Client: The target is a NO VEIN domain-containing protein from Actinomycetes: MAEPRRRRPGRGYRLNTAERLAIEQHAVRLACQYLEELQFTTIKDVGSTESYDIDARKEGQRLYVEVKGTVSAGAEVILTKAEVDLHKACYPNTALIVVHSITLARGEKPVASGGILTVISPWAPGDAALTPIAYRYAVEGH

The starting antibody Fv is: VH: EVQLQESGAELVRPGTSVKMSCKAAGYTFTDYFMGWVKQRPGHGLEWIGDIALENGQTNYNEKFKGKATLTADTSSSTAYMQLSSLTSEDSALYYCARADISRATYYDYWGQGTLVTVSA VL: DIVMTQSPASLSASVGETVTITCRASENIVNNLTWYQQKQGKSPQLLVYNANNLAEGVPSRFSGSGSGTQFSLKINSLQPEDFGSYYCQHNLFMQMTFGTGTKLEIK

A model of the two together, with the target as the first chain:
């Protein structure tokens, strides 16, 4: 594995696919541990077949939980439209768990550790807190 | 300026119902939840429930299910709470309070309170 | 359900003193703790959110701290306008609970 090169001013540090996965899996693990500490039974959406990461259940309660992991302080997270729509529709049975300040040991097999939880529940992403970052554009004739 | 103006004091009989209002001004009504809180002398603050003002979805304290009903009228920027089957235990000061829909965890502005007195 | 217990229930102090009020949650609420101040005859007002963030307009002599199950509100150099009642509150997983309250009185 090659070490990251020194970046020029104005260019951000990028995580590769393995690093992103290590962070994501670590964040989901910590979120599940926390929810289970609170007596929820958790079912992870491992295949990303739903617009949430965890289905958490406890004595007649159900929560749709979105989990975001980051090495940063977690001031902002990226959401898909499907995630936004689901959590608006399922309010108040919703939660956002951000595991931020994750430590990443880089290398051929990256390892994520640490992290601090921020938990928002119930959670509905308000339009004022959302900024669009991508569009699908239909290209005619190619 | 943000304002939450609650309806006036109510003197009511046991077994009846009362409906109080909370009129909002100075902000976009549907960007917020409206919560309702009960306060009796010597009993502190007790959460009743909240309503998401964009879509009318509610979340109640189990203790108040069947007792309280939360509604809202977005065209008049007014939230309502109805209390049913009143008893002396319902005599209290009732506050409305708003919370930002995207942060959902605390009330940043409160109404002045509606005093309900249930008397035989 | 998560129970919020405040201590002390009442406290007498003089202007200029420093006081600390505590709030204990029966379960781990991370940093989802809010402090409200209620002056006599008035509505509650937001004081601290997310354990340690001061609300707009709140003097810097107030500070919140803690995480998990143990939280504190500290008031340095008490002023006459600081006397009243203080409540902690959490809101997690479709439940919202206020603490038992602390009455801060002038000695």
């Amino acid at each position: 594995m090659a070490e990251p090169r020194r970046r020029r001013p104005g260019r951000g540090y990028r995580l590769n696919t393995a690093e992103r996965l290590a962070i994501e899996q670590h964040a989901v693990r910590l979120a599940c541990q926390y929810l289970e500490e609170l007596q929820f039974t958790t079912i992870k959406d491992v295949g990303s077949t739903e617009s949430y990461d965890i289905d958490a259940r406890k004595e007649g309660q159900r929560l749709y939980v979105e989990v975001k992991g980051t090495v940063s302080a977690g001031a902002e997270v990226i959401l898909t439209k499907a995630e936004v729509d689901l959590h608006k529709a399922c309010y108040p049975n919703t939660a956002l768990i951000v595991v931020h300040s994750i430590t990443l040991a880089r290398g051929e097999k990256p390892v994520a550790s640490g992290g601090i939880l921020t938990v928002i529940s119930p959670w509905a992403p308000g339009d004022a807190a959302l900024t669009p970052i991508a569009y699908r554009y239909a290209v005619e004739g190619h | 300026e943000v304002q939450l103006q609650e309806s006036g004091a109510e003197l009511v009989r046991p077994g009846t119902s009362v409906k109080m209002s909370c009129k909002a001004a100075g902000y976009t009504f549907t960007d917020y939840f409206m919560g309702w809180v009960k306060q009796r002398p010597g009993h502190g603050l007790e959460w009743i429930g909240d309503i998401a003002l964009e879509n009318g979805q509610t979340n109640y304290n189990e203790k108040f299910k069947g007792k309280a009903t939360l509604t809202a009228d977005t065209s008049s920027s007014t939230a309502y709470m109805q209390l049913s089957s009143l008893t002396s235990e319902d005599s209290a000061l009732y506050y409305c309070a708003r919370a930002d829909i995207s942060r959902a965890t605390y009330y940043d502005y409160w109404g002045q309170g509606t005093l309900v007195t249930v008397s035989a | 359900d998560i129970v919020m217990t405040q201590s002390p229930a009442s406290l007498s102090a003089s202007v200029g003193e420093t006081v600390t009020i505590t709030c204990r949650a029966s379960e781990n609420i991370v940093n989802n703790l809010t402090w409200y101040q209620q002056k006599q005859g008035k509505s509650p007002q937001l004081l601290v959110y997310n354990a340690n963030n001061l609300a707009e307009g709140v003097p810097s002599r107030f500070s919140g701290s803690g995480s998990g199950t143990q939280f504190s509100l500290k008031i340095n150099s008490l002023q006459p306008e600081d006397f009243g009642s203080y409540y902690c509150q959490h809101n997690l997983f479709m439940q919202m609970t206020f603490g038992t309250g602390t009455k801060l009185e002038i000695k």

Consultant: Every structure and binding effect discussed here is computed, not measured.

Client: Antibody chains H: and L: are numbered sequentially, and target residues have no prefix. What about H:Q57R with L:M94Q? H:Q57, in CDR-H2, hydrogen-bonds to the A89 backbone; L:M94, in CDR-L3, touches Q61, P92 and N93.

Consultant: Predicted affinity rises, making this the working design. H:R57 keeps that bond and lies against A89 and Y91, while L:Q94 bonds to N93 and the R62 backbone. Arginine's reach and glutamine's amide probably suit this polar patch.

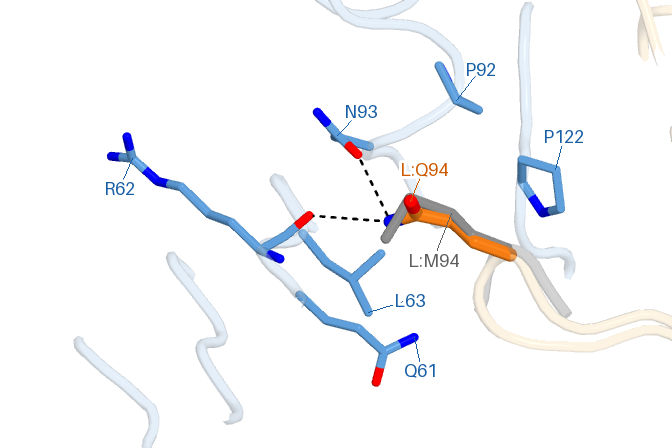
L:M94Q near target Q61, R62, P92 and N93, with the old side chain gray, the new one orange and target residues blue. Dashes in these pictures mark polar contacts in a single prediction; the description keeps to bonds found in a majority of the models.

Client: And L:E27M with L:V30W, in CDR-L1? The old residues touch L38 and Y34, respectively.

Consultant: Predicted affinity falls sharply. No reliable complex emerges, so I can only suggest that tryptophan is too bulky beside the Y34 helix.

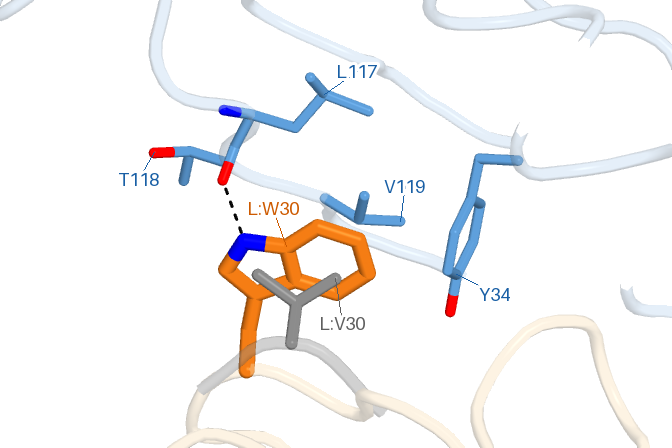
L:V30W with target Y34, L117 and V119.

Client: How about H:S102V, H:T105S, L:N28S and L:F93H? H:S102 bonds to the A124 and G126 backbones, H:T105 has no lasting contact, and L:N28 grips Y34. L:F93 nestles among Y34, L35, L38, F40, L63 and V119, its backbone bonding to Q61 and S121.

Consultant: This mutant comes out far behind in the prediction, with its placement uncertain. Polar histidine may suit that hydrophobic pocket poorly, though the other substitutions could contribute.

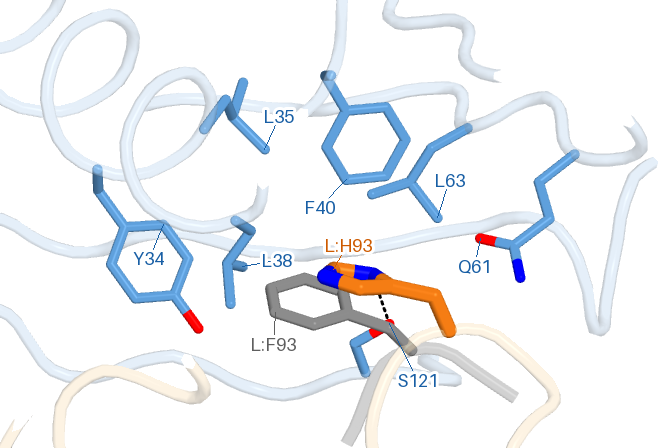
L:F93H amid target Y34, L35, L38, F40 and L63.

Client: Take H:D50F, H:N55D, L:L92V and L:F93I. H:D50 bonds to Y91, H:N55 to the K88 backbone; L:L92 touches V119, and L:F93 occupies its pocket.

Consultant: It is predicted to bind much more weakly. H:F50 meets P92 and P122, but H:D55 loses its bond, L:V92 only grazes the target, and L:I93 retains just F40 and L63. The smaller light-chain residues probably leave space unfilled.

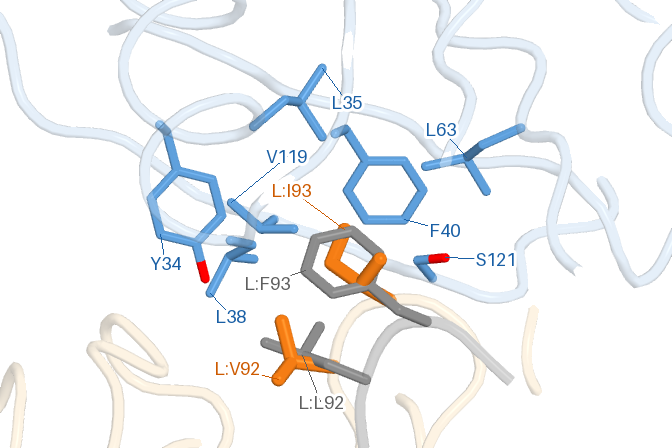
L:F93I and L:L92V with target Y34, F40, L63 and V119.

Client: What of L:N32R with L:F93S? L:N32 bonds to the V119 backbone, close to L:F93's pocket.

Consultant: The pair is predicted to be very damaging, and no dependable arrangement is found. Serine would leave the pocket largely empty, and arginine may crowd its rim.

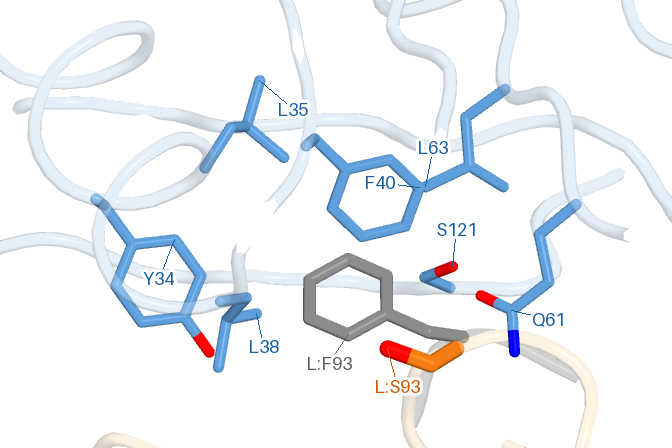
L:F93S amid target Y34, L38, F40 and L63.

Client: And H:A52F with H:I101V? H:A52 touches Y91; H:I101, in CDR-H3, contacts A124, including through a backbone bond.

Consultant: Predicted affinity is higher, and both join the working design. H:F52 spans K88, Y91, A124 and G126, H:V101 meets G126 and A128, and H:E54 gains a bond to the D127 backbone. The ring plausibly fills space that alanine left open.

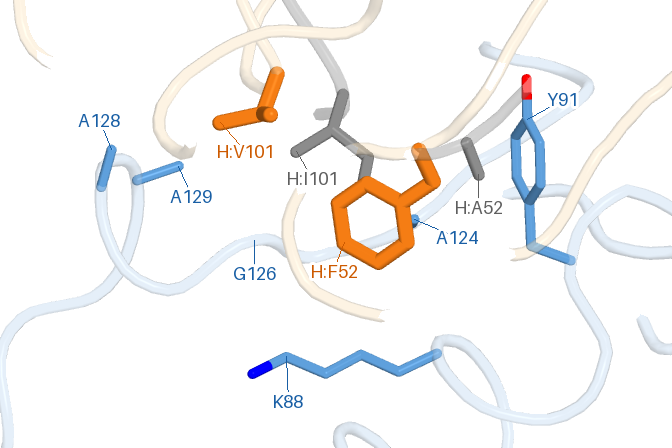
H:A52F and H:I101V with target K88, Y91, A124, G126 and A128.

Client: Consider H:N59T, H:A99L, H:S102K and H:A104P. H:N59 touches Y91 and P92, and H:A99 nothing consistently. H:S102 now just brushes I120 and A129, and H:A104 brushes P122.

Consultant: This comes out ahead in the prediction and becomes the working design. H:T59 keeps P92, H:K102 lies along A128 and A129, H:P104 meets I120, and H:L99 stays out of contact. Closer CDR-H3 packing, perhaps stiffened by proline, may outweigh the hydrogen bonds lost by H:D50, L:N32 and L:F93.

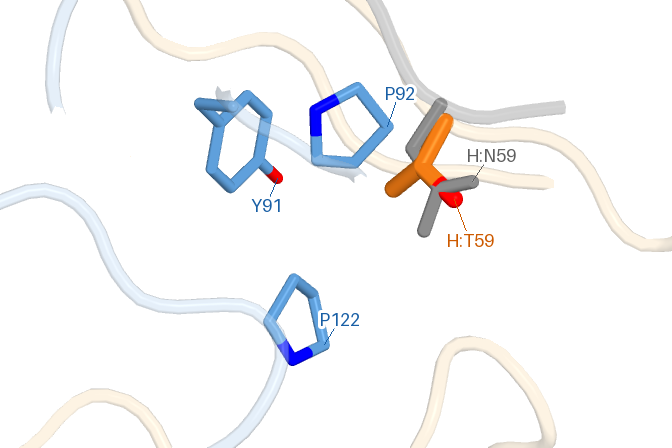
H:N59T beside target Y91, P92 and P122.

Client: What about H:F33R, H:V101K, L:V30D and L:N91E? H:F33 touches Y91 and A124, H:V101 touches G126, L:V30 sits against Y34 and L117, and L:N91 skims S121 and P122.

Consultant: Predicted affinity is far lower, with no trustworthy binding mode. Each substitution brings charge to a largely nonpolar surface, where shedding water is probably costly.

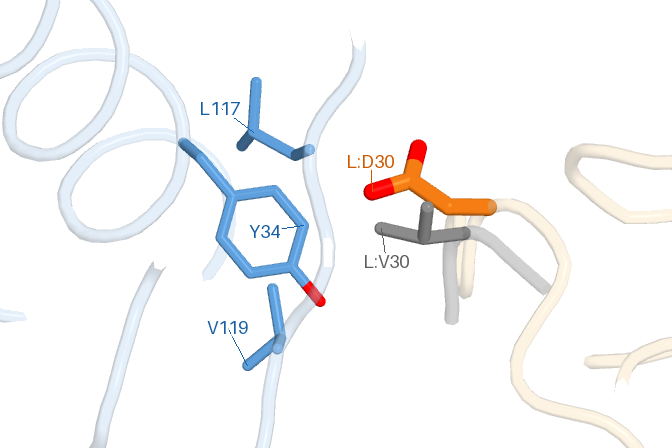
L:V30D, overlaid on the working design's pose, near target Y34, L117 and V119.

Client: And H:E54L with L:F93I? H:E54 forms a salt bridge with K88 and bonds to the D127 backbone, despite their like charges; L:F93 fills the pocket.

Consultant: Predicted affinity drops steeply, and the model cannot settle on a complex. Leucine cannot form the salt bridge, and isoleucine likely underfills the pocket again.

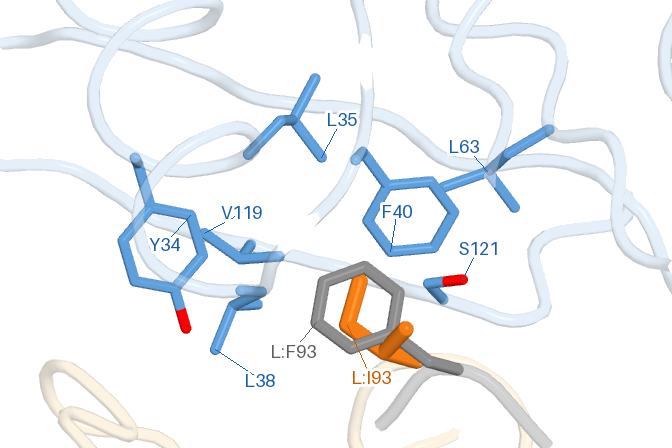
L:F93I amid target Y34, L38, F40 and L63.

Client: How do H:F33L and L:F93W fare? The old rings contact Y91 and A124, and the pocket, respectively.

Consultant: They are predicted to be tolerated, with about the same affinity, so the working design stays. H:L33 keeps both partners. L:W93 preserves the pocket contacts, adding V119 and a backbone bond to Q61, which suggests another large aromatic fits.

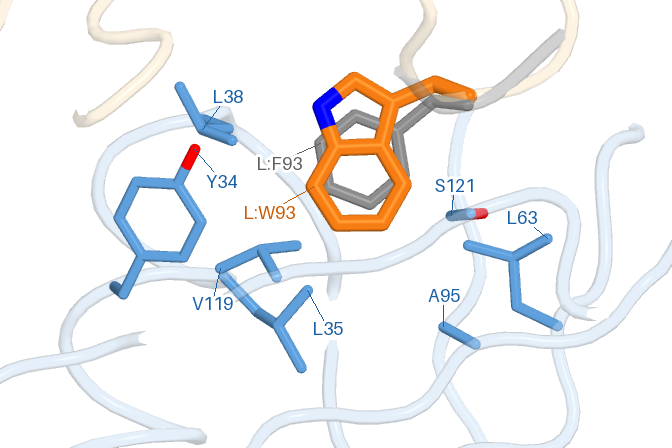
L:F93W amid target Y34, L35, L38, L63 and V119.

Client: Suppose we combine H:N55D with the reversions H:F52A, H:R57Q and L:Q94M. The current heavy-chain residues engage K88, A89 and Y91, with H:F52 also reaching A124 and G126; L:Q94 holds P92, N93 and P122.

Consultant: That mutant is predicted to bind far more weakly. H:A52 and H:D55 disengage, H:Q57 makes only glancing contact, and the K88 salt bridge goes. L:M94 still touches both prolines but loses the hydrogen bonds. Much of the grip around Y91 appears undone.

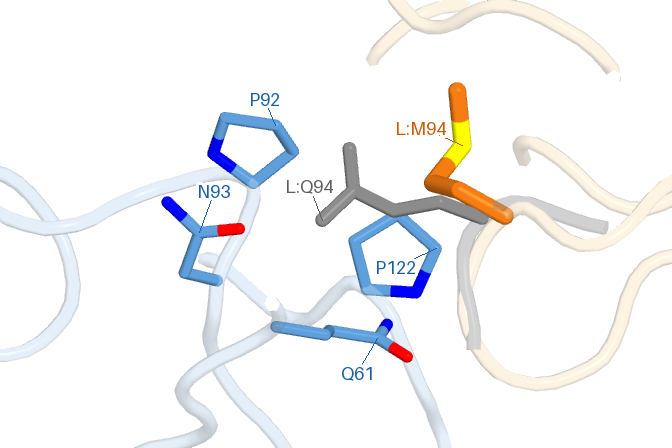
L:Q94M with target Q61, P92, N93 and P122.

Client: What about L:I29E with L:L92F? L:I29 grazes Y34, and L:L92 rests against V119.

Consultant: Predicted affinity falls. L:E29 makes no lasting contact, L:F92 turns to L38, and L:E27 and L:N28 lose their hold on that helix. The ring may displace CDR-L1, or the new charge may unsettle it.

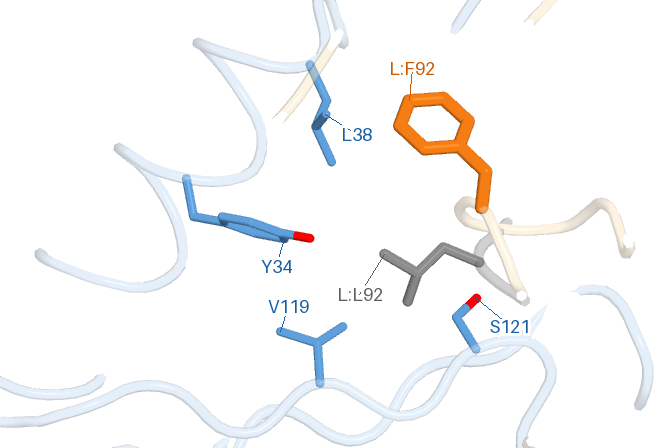
L:L92F near target Y34, L38 and V119.

Client: And H:V101A with L:L92Y? The old residues touch G126 and V119, respectively.

Consultant: It comes out behind in the prediction. L:Y92 also trades V119 for L38, hinting that rings fit awkwardly here. H:A101 only skims A128 and A129, and H:E54 loses its D127 bond, so either substitution could matter.

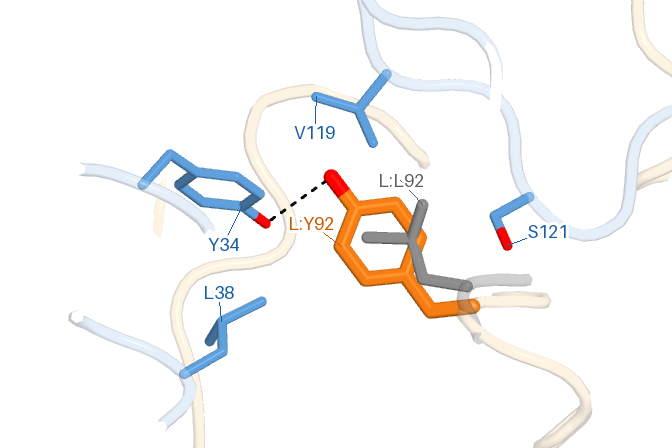
L:L92Y near target Y34, L38 and V119.

Client: Take H:D50E, H:F52L, H:N55K and H:K102Q. H:D50 now grazes Y91, H:F52 spans K88, Y91, A124 and G126, H:N55 bonds to K88, and H:K102 touches A128 and A129.

Consultant: Predicted affinity is much lower. H:E50 has no stable partner, H:L52 reaches only Y91 and P92, and the K88 salt bridge disappears. H:K55 finds backbone bonds at A89 and Y91, and H:Q102 at G126, but these apparently cannot compensate for the shifted heavy chain.

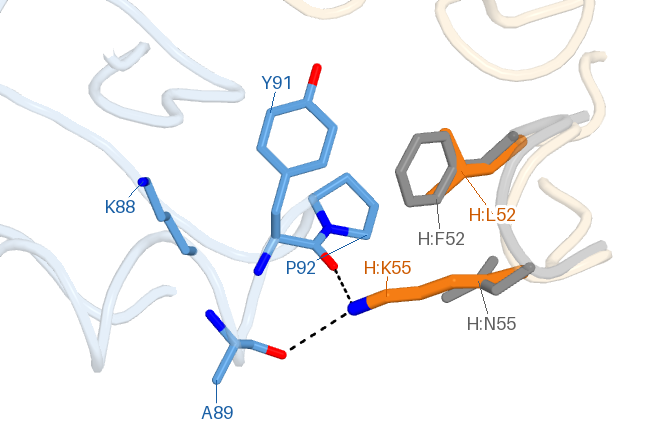
H:F52L and H:N55K near target K88, A89, Y91 and P92, with the old binder overlaid on the new pose.

Client: What of H:F33R with H:E54K? H:F33 touches Y91 and A124; H:E54 links K88 and D127.

Consultant: They are predicted to be severely damaging. H:R33 bonds to Y91 but loses A124, H:K54 disengages, and H:F52 slips off A124 and G126. K88 may repel the new lysine.

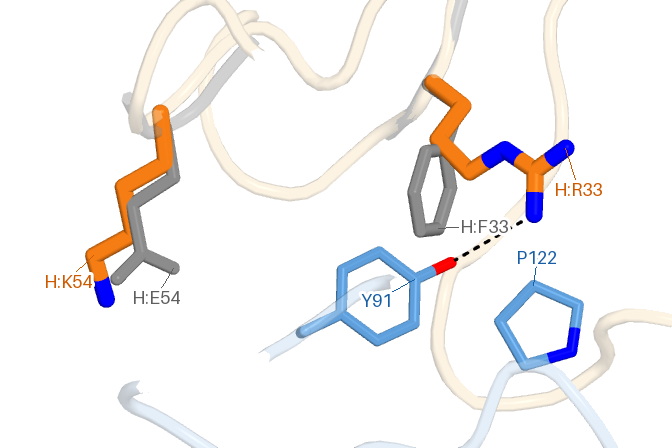
H:F33R and H:E54K near target Y91 and P122, with the old binder overlaid on the new pose.

Client: Which design is best overall?

Consultant: The working design, carrying H:A52F, H:Q57R, H:N59T, H:A99L, H:I101V, H:S102K, H:A104P and L:M94Q. Its interface is confidently modelled, and it is predicted to bind far more tightly than the start: VH: EVQLQESGAELVRPGTSVKMSCKAAGYTFTDYFMGWVKQRPGHGLEWIGDIFLENGRTTYNEKFKGKATLTADTSSSTAYMQLSSLTSEDSALYYCARLDVKRPTYYDYWGQGTLVTVSA VL: DIVMTQSPASLSASVGETVTITCRASENIVNNLTWYQQKQGKSPQLLVYNANNLAEGVPSRFSGSGSGTQFSLKINSLQPEDFGSYYCQHNLFQQMTFGTGTKLEIK

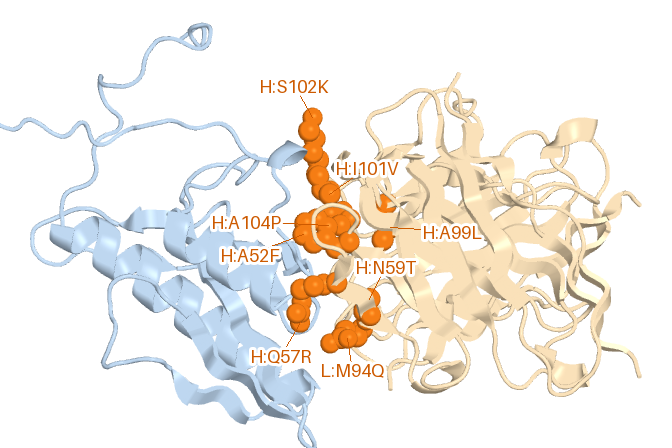
The final complex, with the target pale blue, the binder pale orange and substituted side chains as orange spheres.

Client: What does this target want from a binder?

Consultant: Substitutions always came in groups, so individual roles are inferred. The predictions favor phenylalanine or tryptophan at L:93, filling the pocket of Y34, L35, L38, F40 and L63, flanked by leucine at L:92 and valine at L:30. Around K88 and Y91, they favor an aromatic at H:52, a hydrophobic residue at H:33, glutamate at H:54, and hydrogen bonding from H:N55, H:R57 and L:Q94. In CDR-H3, they favor valine, lysine and proline at H:101, H:102 and H:104, against G126, A128, A129 and I120. They disfavor smaller or polar residues at L:93, rings at L:92, bulk or charge at L:30, arginine at H:33, aspartate at H:55, and losing the K88 salt bridge.